The target is a PepSY domain-containing protein from Hyphomicrobium.

Target sequence: MLNALTSGVPDAQAQAPVQVASSDEEMPAEIIAVQIRKQGYECINPKSAKRDPKASEADLPVWILTCENATYRVRLVGDMADHVEKL

Starting antibody Fv: VH: EVQLVQSGAEVKKPGESLKISCKGSGYDVTKYFIGWVRQMPGKGLEWMGMIYFNSGWTYYSEKFKVQVTISADKSISTAYLQWSSLKASDTAMYYCARLVVTLTYYFDYWGQGTLVTVSS VL: DIVMTQTPLSLSVTPGQPASISCRSSQSLLAKGGVTNLHWYLQKPGQSPQLLIYEGSKRFSGVPDRFSGSGSGTDFTLKISRVEAEDVGVYYCMQGLQAPLTFGQGTKVEIK

In silico complex, binder last:
Amino acid sequence: MLNALTSGVPDAQAQAPVQVASSDEEMPAEIIAVQIRKQGYECINPKSAKRDPKASEADLPVWILTCENATYRVRLVGDMADHVEKL
Amino acid sequence: EVQLVQSGAEVKKPGESLKISCKGSGYDVTKYFIGWVRQMPGKGLEWMGMIYFNSGWTYYSEKFKVQVTISADKSISTAYLQWSSLKASDTAMYYCARLVVTLTYYFDYWGQGTLVTVSS
Amino acid sequence: DIVMTQTPLSLSVTPGQPASISCRSSQSLLAKGGVTNLHWYLQKPGQSPQLLIYEGSKRFSGVPDRFSGSGSGTDFTLKISRVEAEDVGVYYCMQGLQAPLTFGQGTKVEIK
């Protein structure tokens, strides 16, 4: 009666592929651009966003956002910009 | 003219899989996001998640991220919402909508909706 | 998650009279860059939602000027200066500040 059926699937894998399409692929520059604009930074025509592995921590990814007018280093928490540095 | 055309209504049984579609036309789909919104019978609107056509990047509402898969095939301008095992509680109207992501997030054009009915 | 609260949930209006719908957010929707992350939708009976007002006060293309949006911070108002029969339906506010995007409960507007 007390079958271990509840142990058949780890809960962590049950949440996968939670962000599979957004895993290590480049986050759309448009998402990062809208978030820094909400903080008053100007980004004209976002071009690219690339992970900065030297500045990233395990749960605190840091992105290099290239806009037509400027380049930014942006730390995200979820989809929100936590820290923005104009380069 | 911007249009989002969704696949037709579905009547399913619990445990069955389902994939519904949303085809965009009249604009360059690779420059926009598509969001999926659920409306349970007699209830309000709930955001489920979004996808960027160009890259396939997705972001889910925590409530839905283990329940559905959002995907896209940009070669045919089509986004998808998919269940591997439907439940009766999945009975709802499902809308796709074009999501503007410039200064804020908002939906400017909506599909006509796909009614999904899941019953024994 | 940002909670959006609409009042009233139901509104019965004599044709030609004004209507006012309130929306309150659990945190400020005003961005540091000045953008208001609050949007309004109308879902007419049997139809999909449609955008009315974006960024707090901007009317979407084709939306009559009898619709206006105002407010800032956490308190927002949609006004219809003269309600017409075609304005019946459910009005939703939505915050676009952060994911998950969240809607108010809706305000049903009817003609009496």
């Amino acid at each position: 009666m007390l079958n271990a059926l509840t142990s058949g699937v780890p809960d962590a894998q049950a949440q996968a592929p939670v962000q599979v399409a957004s895993s290590d692929e480049e986050m759309p520059a448009e998402i990062i651009a809208v978030q820094i604009r909400k903080q008053g930074y100007e980004c004209i025509n976002p071009k690219s966003a690339k992970r900065d592995p030297k500045a990233s921590e395990a749960d605190l990814p840091v992105w290099i956002l290239t806009c037509e007018n400027a380049t930014y280093r942006v730390r995200l928490v979820g989809d929100m910009a936590d820290h923005v540095e104009k380069l | 003219e911007v249009q989002l055309v969704q696949s037709g209504a579905e009547v399913k049984k619990p445990g069955e899989s389902l994939k519904i579609s949303c085809k965009g036309s009249g604009y360059d789909v690779t420059k926009y996001f598509i969001g999926w919104v659920r409306q349970m019978p007699g209830k309000g609107l709930e955001w489920m998640g979004m996808i960027y056509f160009n890259s396939g990047w997705t972001y889910y509402s925590e409530k839905f991220k283990v329940q559905v898969t959002i995907s896209a095939d940009k070669s045919i301008s089509t986004a998808y919402l998919q269940w591997s095992s439907l439940k009766a509680s999945d009975t709802a109207m499902y809308y796709c909508a074009r999501l503007v992501v410039t200064l804020t997030y908002y939906f400017d054009y909506w599909g006509q909706g796909t009614l999904v009915t899941v019953s024994s | 998650d940002i909670v959006m609260t609409q009042t009233p949930l139901s509104l019965s209006v004599t044709p030609g009279q004004p209507a006012s719908i309130s929306c309150r957010s659990s945190q400020s929707l005003l961005a540091k860059g000045g953008v208001t992350n609050l949007h309004w939708y109308l879902q007419k009976p049997g139809q999909s939602p449609q955008l009315l007002i974006y960024e707090g006060s901007k009317r979407f293309s084709g939306v009559p000027d009898r619709f206006s949006g105002s407010g800032s911070g956490t308190d927002f108002t949609l006004k219809i200066s003269r309600v017409e029969a075609e304005d019946v339906g459910v009005y939703y506010c939505m915050q676009g500040l952060q994911a998950p995007l969240t809607f108010g409960q809706g305000t049903k507007v009817e003609i009496k």

All structures and effects on binding described here are inferred by computation, not observed in experiments.

The first candidate, heavy V101K (numbering runs sequentially along each chain), is predicted to be strongly deleterious. In the starting design, Val101 of CDR-H3 rests against Ile31 and Val34 on a target helix. The lysine variant cannot be placed reliably, probably because a long, charged side chain suits this hydrophobic patch poorly. The start remains the incumbent, the best design so far.

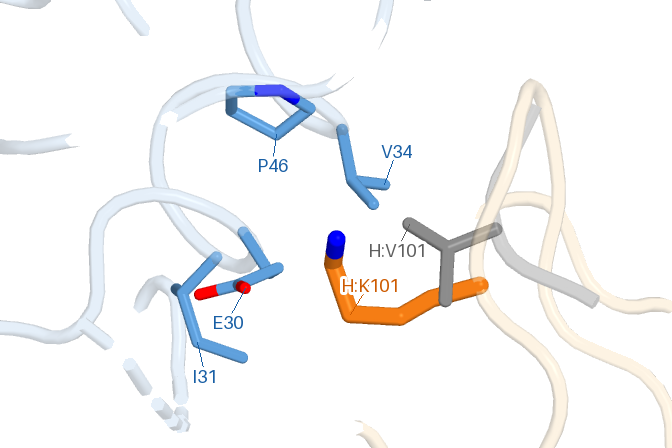
Heavy V101K, with the old side chain gray, the new one orange, and target Glu30, Ile31, Val34 and Pro46 blue. Here and below, any dashes link polar atoms that lie close in one sampled model; the discussion ignores those that don't recur across predictions.

Heavy S55E, in CDR-H2, is also predicted to be strongly deleterious. Ser55 only grazes target Pro28, and the glutamate version yields no dependable binding geometry. Repulsion from nearby target Glu26 is one possible cause.

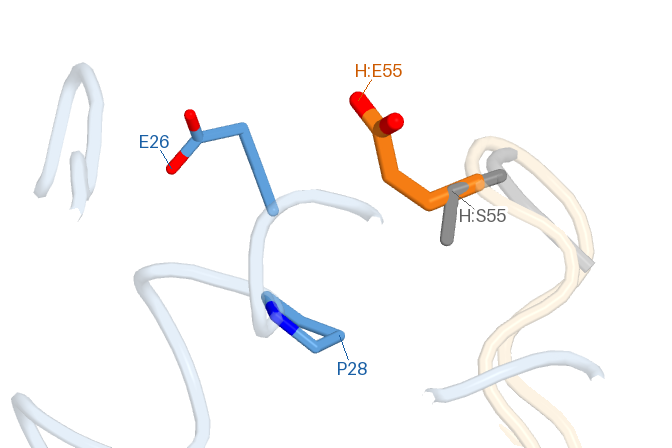
Heavy S55E laid onto the earlier design's pose, with target Glu26 and Pro28.

For heavy G56Y, the prediction is neutral. Gly56 in CDR-H2 has no consistent partner, whereas tyrosine reaches target Val18. The added contact brings no evident advantage, so the incumbent stays.

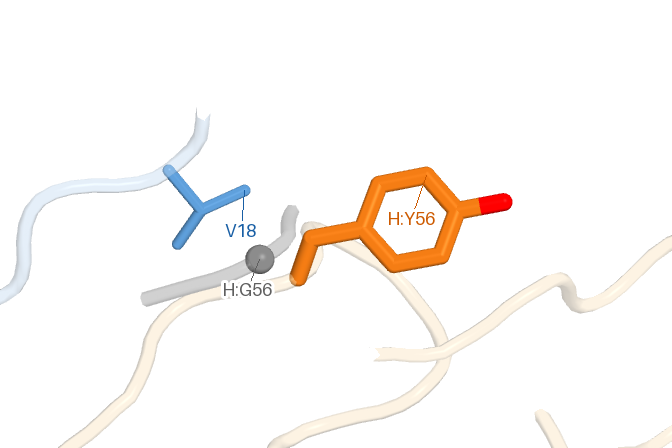
Heavy G56Y with target Val18.

Light G33N is predicted to be beneficial, and this candidate becomes the incumbent. Gly33 in CDR-L1 makes a backbone-to-backbone hydrogen bond with target Lys38. Asparagine keeps that bond, adds one to the backbone of target Arg37, and packs against both residues. Its short amide side chain seems to fill unused space while supplying a polar partner for the target's main chain.

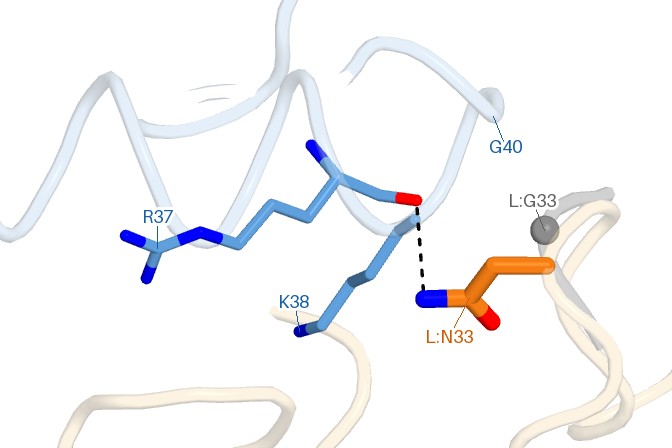
Light G33N with target Arg37, Lys38 and Gly40.

Heavy G56L is predicted to be neutral against the new incumbent. Leucine meets target Gln19 where glycine had no steady contact, and the binding pose moves. As with tyrosine, touching this stretch of the target is not enough for the edit to be kept.

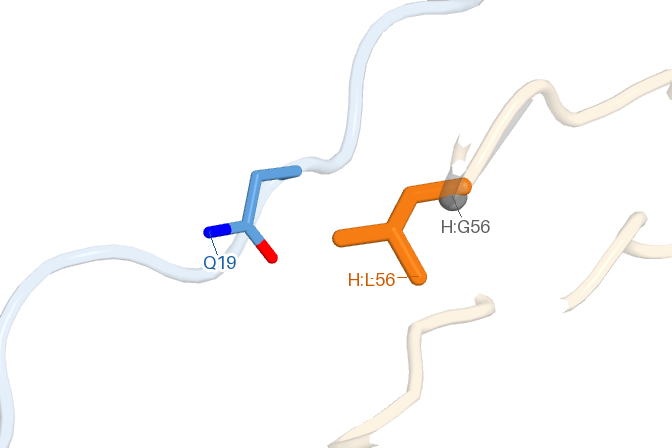
Heavy G56L with target Gln19, the old binder laid onto the new pose.

A neutral effect is predicted for light V35I. The pose changes, but neither valine nor the slightly larger isoleucine engages the target consistently from this CDR-L1 position, which may be why the extra carbon matters so little. Valine stays.

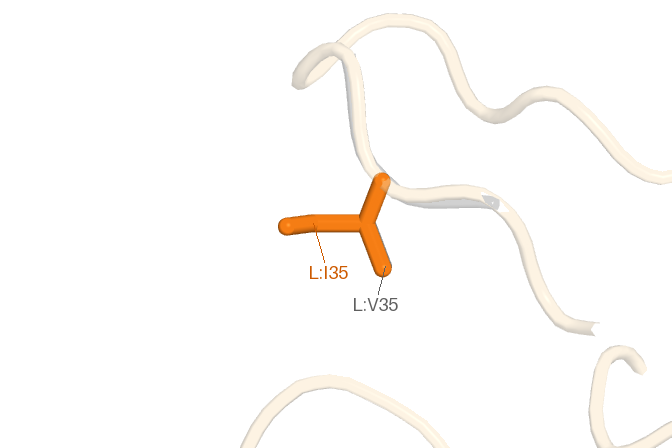
Light V35I, the old binder laid onto the new pose, with no target residue close enough to draw.

Heavy W57T is predicted to be strongly deleterious and is dropped. The broad indole of Trp57 in CDR-H2 covers target Met27, Pro28 and Ile31, while threonine reaches only Pro28. The complex rearranges: heavy Tyr59 now lies against those three residues, and heavy Tyr105 loses its hydrogen bond to target Asp79. A neighboring ring apparently cannot make up for the missing tryptophan.

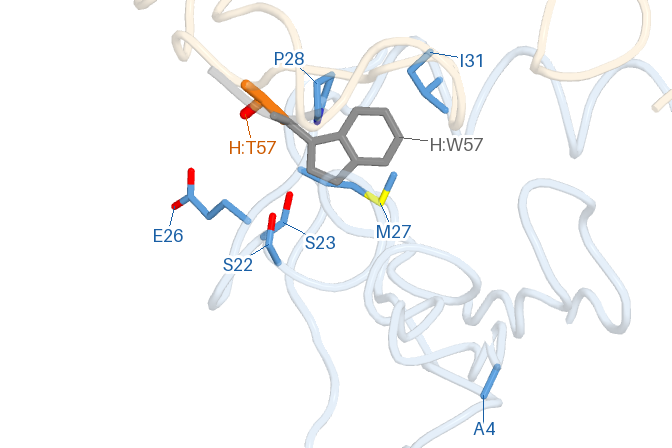
Heavy W57T with target residues including Met27, Pro28 and Ile31.

The candidate with heavy Y52W is predicted to be neutral. Tyr52 in CDR-H2 lies against target Pro28 and Glu30 and hydrogen-bonds to the latter. Tryptophan preserves the packing in an adjusted pose but gives up the bond, suggesting that the aromatic surface matters more. The incumbent keeps tyrosine.

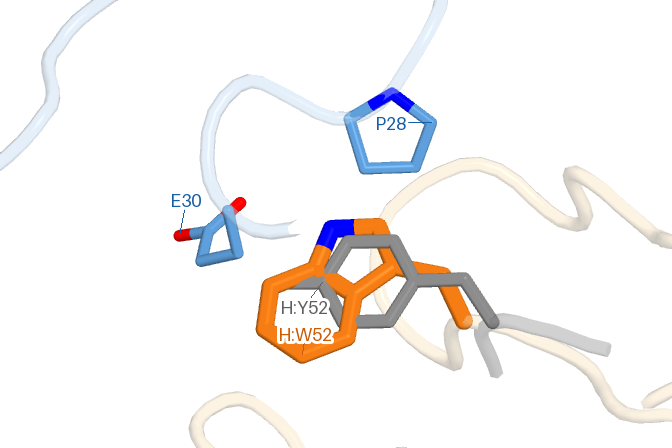
Heavy Y52W with target Pro28 and Glu30.

Heavy T102V, in CDR-H3, is predicted to be beneficial and joins light G33N in the incumbent. Threonine and valine both hydrogen-bond to target Arg37 through their backbone, so the contacts do not explain the gain. Replacing a hydroxyl with a methyl preserves the branched shape and might lower the cost of shedding water on binding.

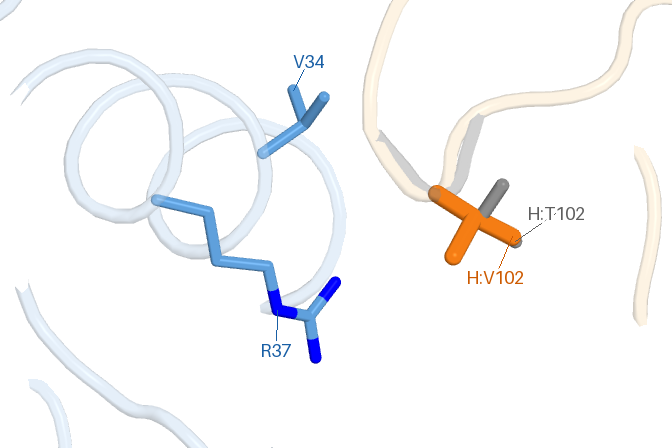
Heavy T102V with target Val34 and Arg37.

Light Q98N is predicted to be beneficial too, and is carried forward. Gln98 in CDR-L3 leans on target Met80; asparagine, one methylene shorter, trades that contact for hydrogen bonds to target Gln35 and Asp79. The shorter reach probably positions the amide better for this polar pair, which heavy Tyr105 also engages.

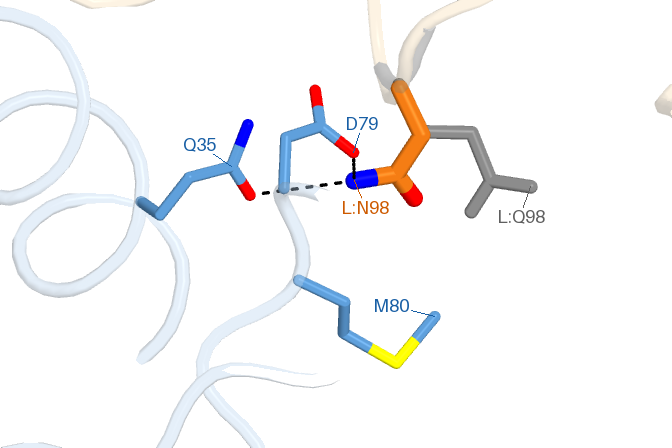
Light Q98N with target Gln35, Asp79 and Met80, the old binder laid onto the new pose.

With heavy S55N, the predicted effect is neutral. Serine brushes target Glu26 and Pro28, while asparagine bonds to the Glu26 backbone in a shifted pose. Serine is retained. Tolerance of an uncharged amide suggests that glutamate's trouble here was its charge or greater length.

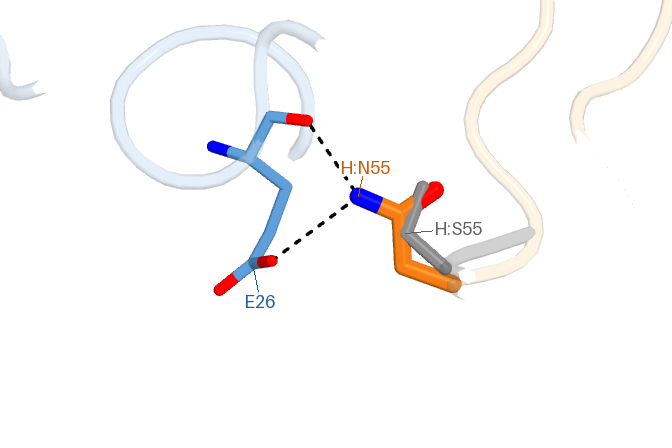
Heavy S55N with target Glu26, the old binder laid onto the new pose.

Light A99Y is predicted to be neutral and is not adopted. Ala99 in CDR-L3 bonds to target Asp79 through its backbone; tyrosine also bonds to Asp79 and packs against it and target Ile31. Light Leu97 and Asn98 gain contact with target Met80, and Asn98 bonds to the backbone of target Gly78. However, heavy Tyr105 and light Asn98 lose their bonds to Asp79, and light Leu97 loses its backbone bond to target Gln35. The gains and losses plausibly cancel.

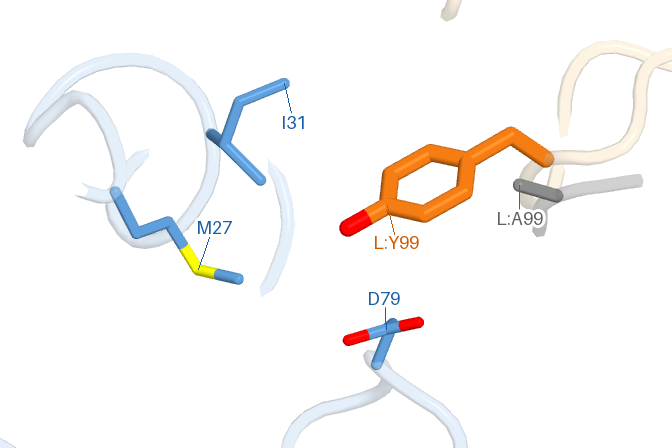
Light A99Y with target Met27, Ile31 and Asp79.

Heavy G56N is predicted to be neutral, leaving the incumbent in place. Gly56 now skims target Ala21 and Ser22, and asparagine only skims Ala21. Its amide finds no steady hydrogen-bond partner on the target.

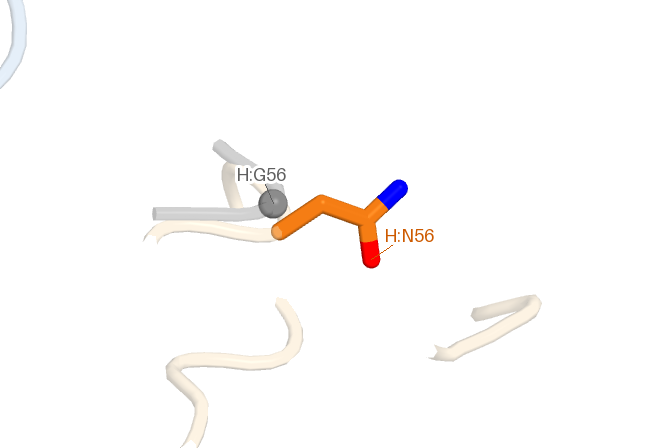
Heavy G56N, with no target residue near enough to show.

In CDR-L1, light K32N is likewise predicted to be neutral. Both residues pack against target Gln39 and share a backbone-to-backbone bond with target Lys38. Such a bond needs no particular side chain, which probably explains the tolerance. Lysine remains.

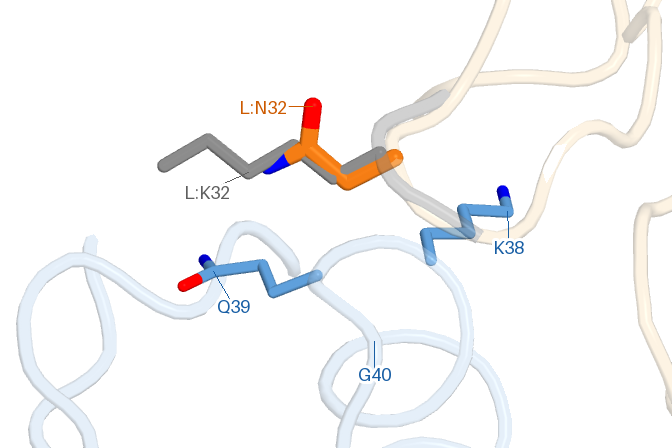
Light K32N with target Lys38, Gln39 and Gly40.

The prediction for heavy G56H is neutral. Histidine gives up glycine's faint contact with target Ala21 and Ser22 and forms nothing lasting in return. Glycine stays, at a position that appears peripheral to the interface.

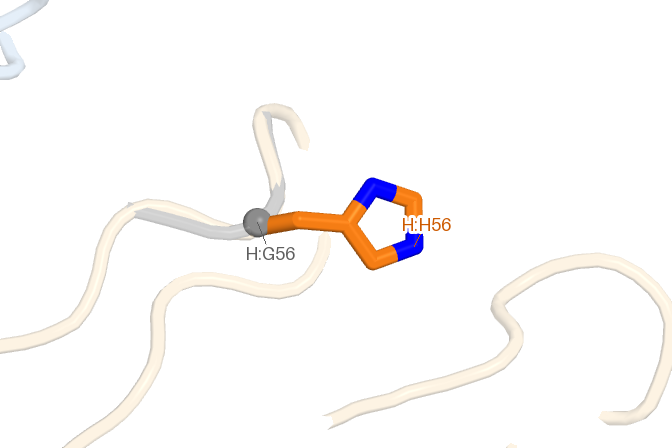
Heavy G56H, the old binder laid onto the new pose, with no target residue in drawing range.

Light N33E is predicted to be deleterious, so asparagine is kept. Glutamate still lies against target Arg37 and Lys38, but the hydrogen bond to the Arg37 backbone disappears and the pose moves. A negative charge might look attractive beside two basic residues, yet a carboxylate cannot donate a hydrogen bond as an amide can, and that ability seems to count for more here.

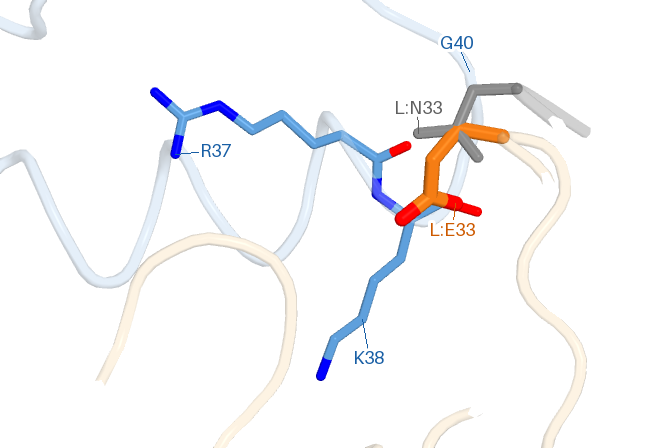
Light N33E with target Arg37, Lys38 and Gly40.

Heavy F33N, in CDR-H1, is predicted to be deleterious and is set aside. Phenylalanine presses against target Pro28 and Ile31, whereas asparagine scarcely reaches Ile31. Heavy Val101 also loses contact with target Val34, so the ring may both cover hydrophobic surface and support the packing of CDR-H3.

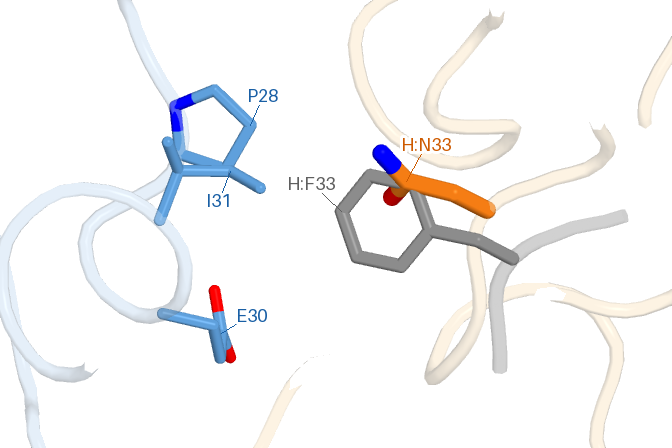
Heavy F33N with target Pro28, Glu30 and Ile31.

Heavy Y52F is predicted to be neutral. Removing the hydroxyl removes the hydrogen bond to target Glu30, and the pose adjusts, but the ring still contacts target Pro28 and Glu30. Together with the tryptophan candidate, this suggests that the bond is dispensable. The incumbent is unchanged.

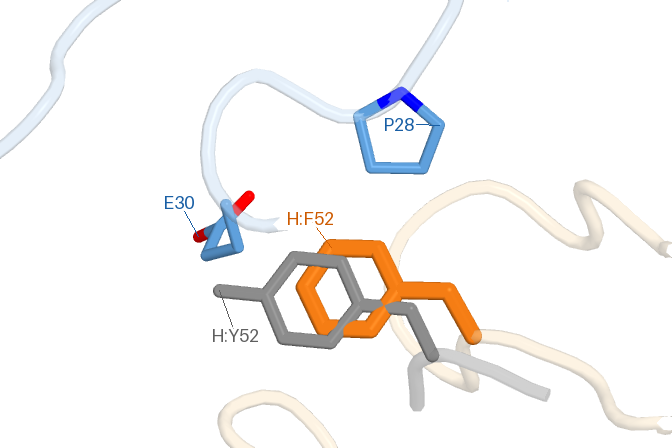
Heavy Y52F with target Pro28 and Glu30.

The best design overall combines light G33N, heavy T102V and light Q98N. It is predicted to be far better than the start, with moderate confidence in its modelled interface.

Final sequence: VH: EVQLVQSGAEVKKPGESLKISCKGSGYDVTKYFIGWVRQMPGKGLEWMGMIYFNSGWTYYSEKFKVQVTISADKSISTAYLQWSSLKASDTAMYYCARLVVVLTYYFDYWGQGTLVTVSS VL: DIVMTQTPLSLSVTPGQPASISCRSSQSLLAKNGVTNLHWYLQKPGQSPQLLIYEGSKRFSGVPDRFSGSGSGTDFTLKISRVEAEDVGVYYCMQGLNAPLTFGQGTKVEIK

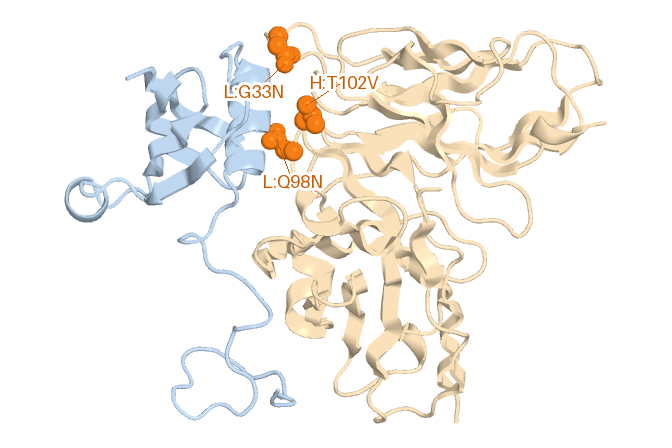
The whole final complex, with the target pale blue, the binder pale orange, and side chains that differ from the start as orange spheres.

Against this target, the predictions favor hydrophobic cover over Met27, Pro28, Ile31 and Val34. The heavy chain supplies it with aromatic rings at Phe33 and Trp57 and a compact nonpolar side chain at Val101, while position 52 accepts tyrosine, phenylalanine or tryptophan. Heavy Tyr105 links this patch to target Gln35 and Asp79, although no edit tests it directly.

Around the polar part of the site, the predictions favor short amides: light Asn33 for the backbone of target Arg37, and light Asn98 for target Gln35 and Asp79. Valine is preferred over threonine at heavy 102, for reasons the contacts leave open. Backbone hydrogen bonds from CDR-L1 and CDR-L3 hold target Lys38 in the model.

The changes predicted to be worth avoiding are small polar replacements for heavy Phe33 or Trp57, lysine at heavy 101, and glutamate at heavy 55 or light 33. The substitutions tried at heavy 56 and at light 32, 35 and 99 are tolerated but bring no predicted gain, even when they add contacts.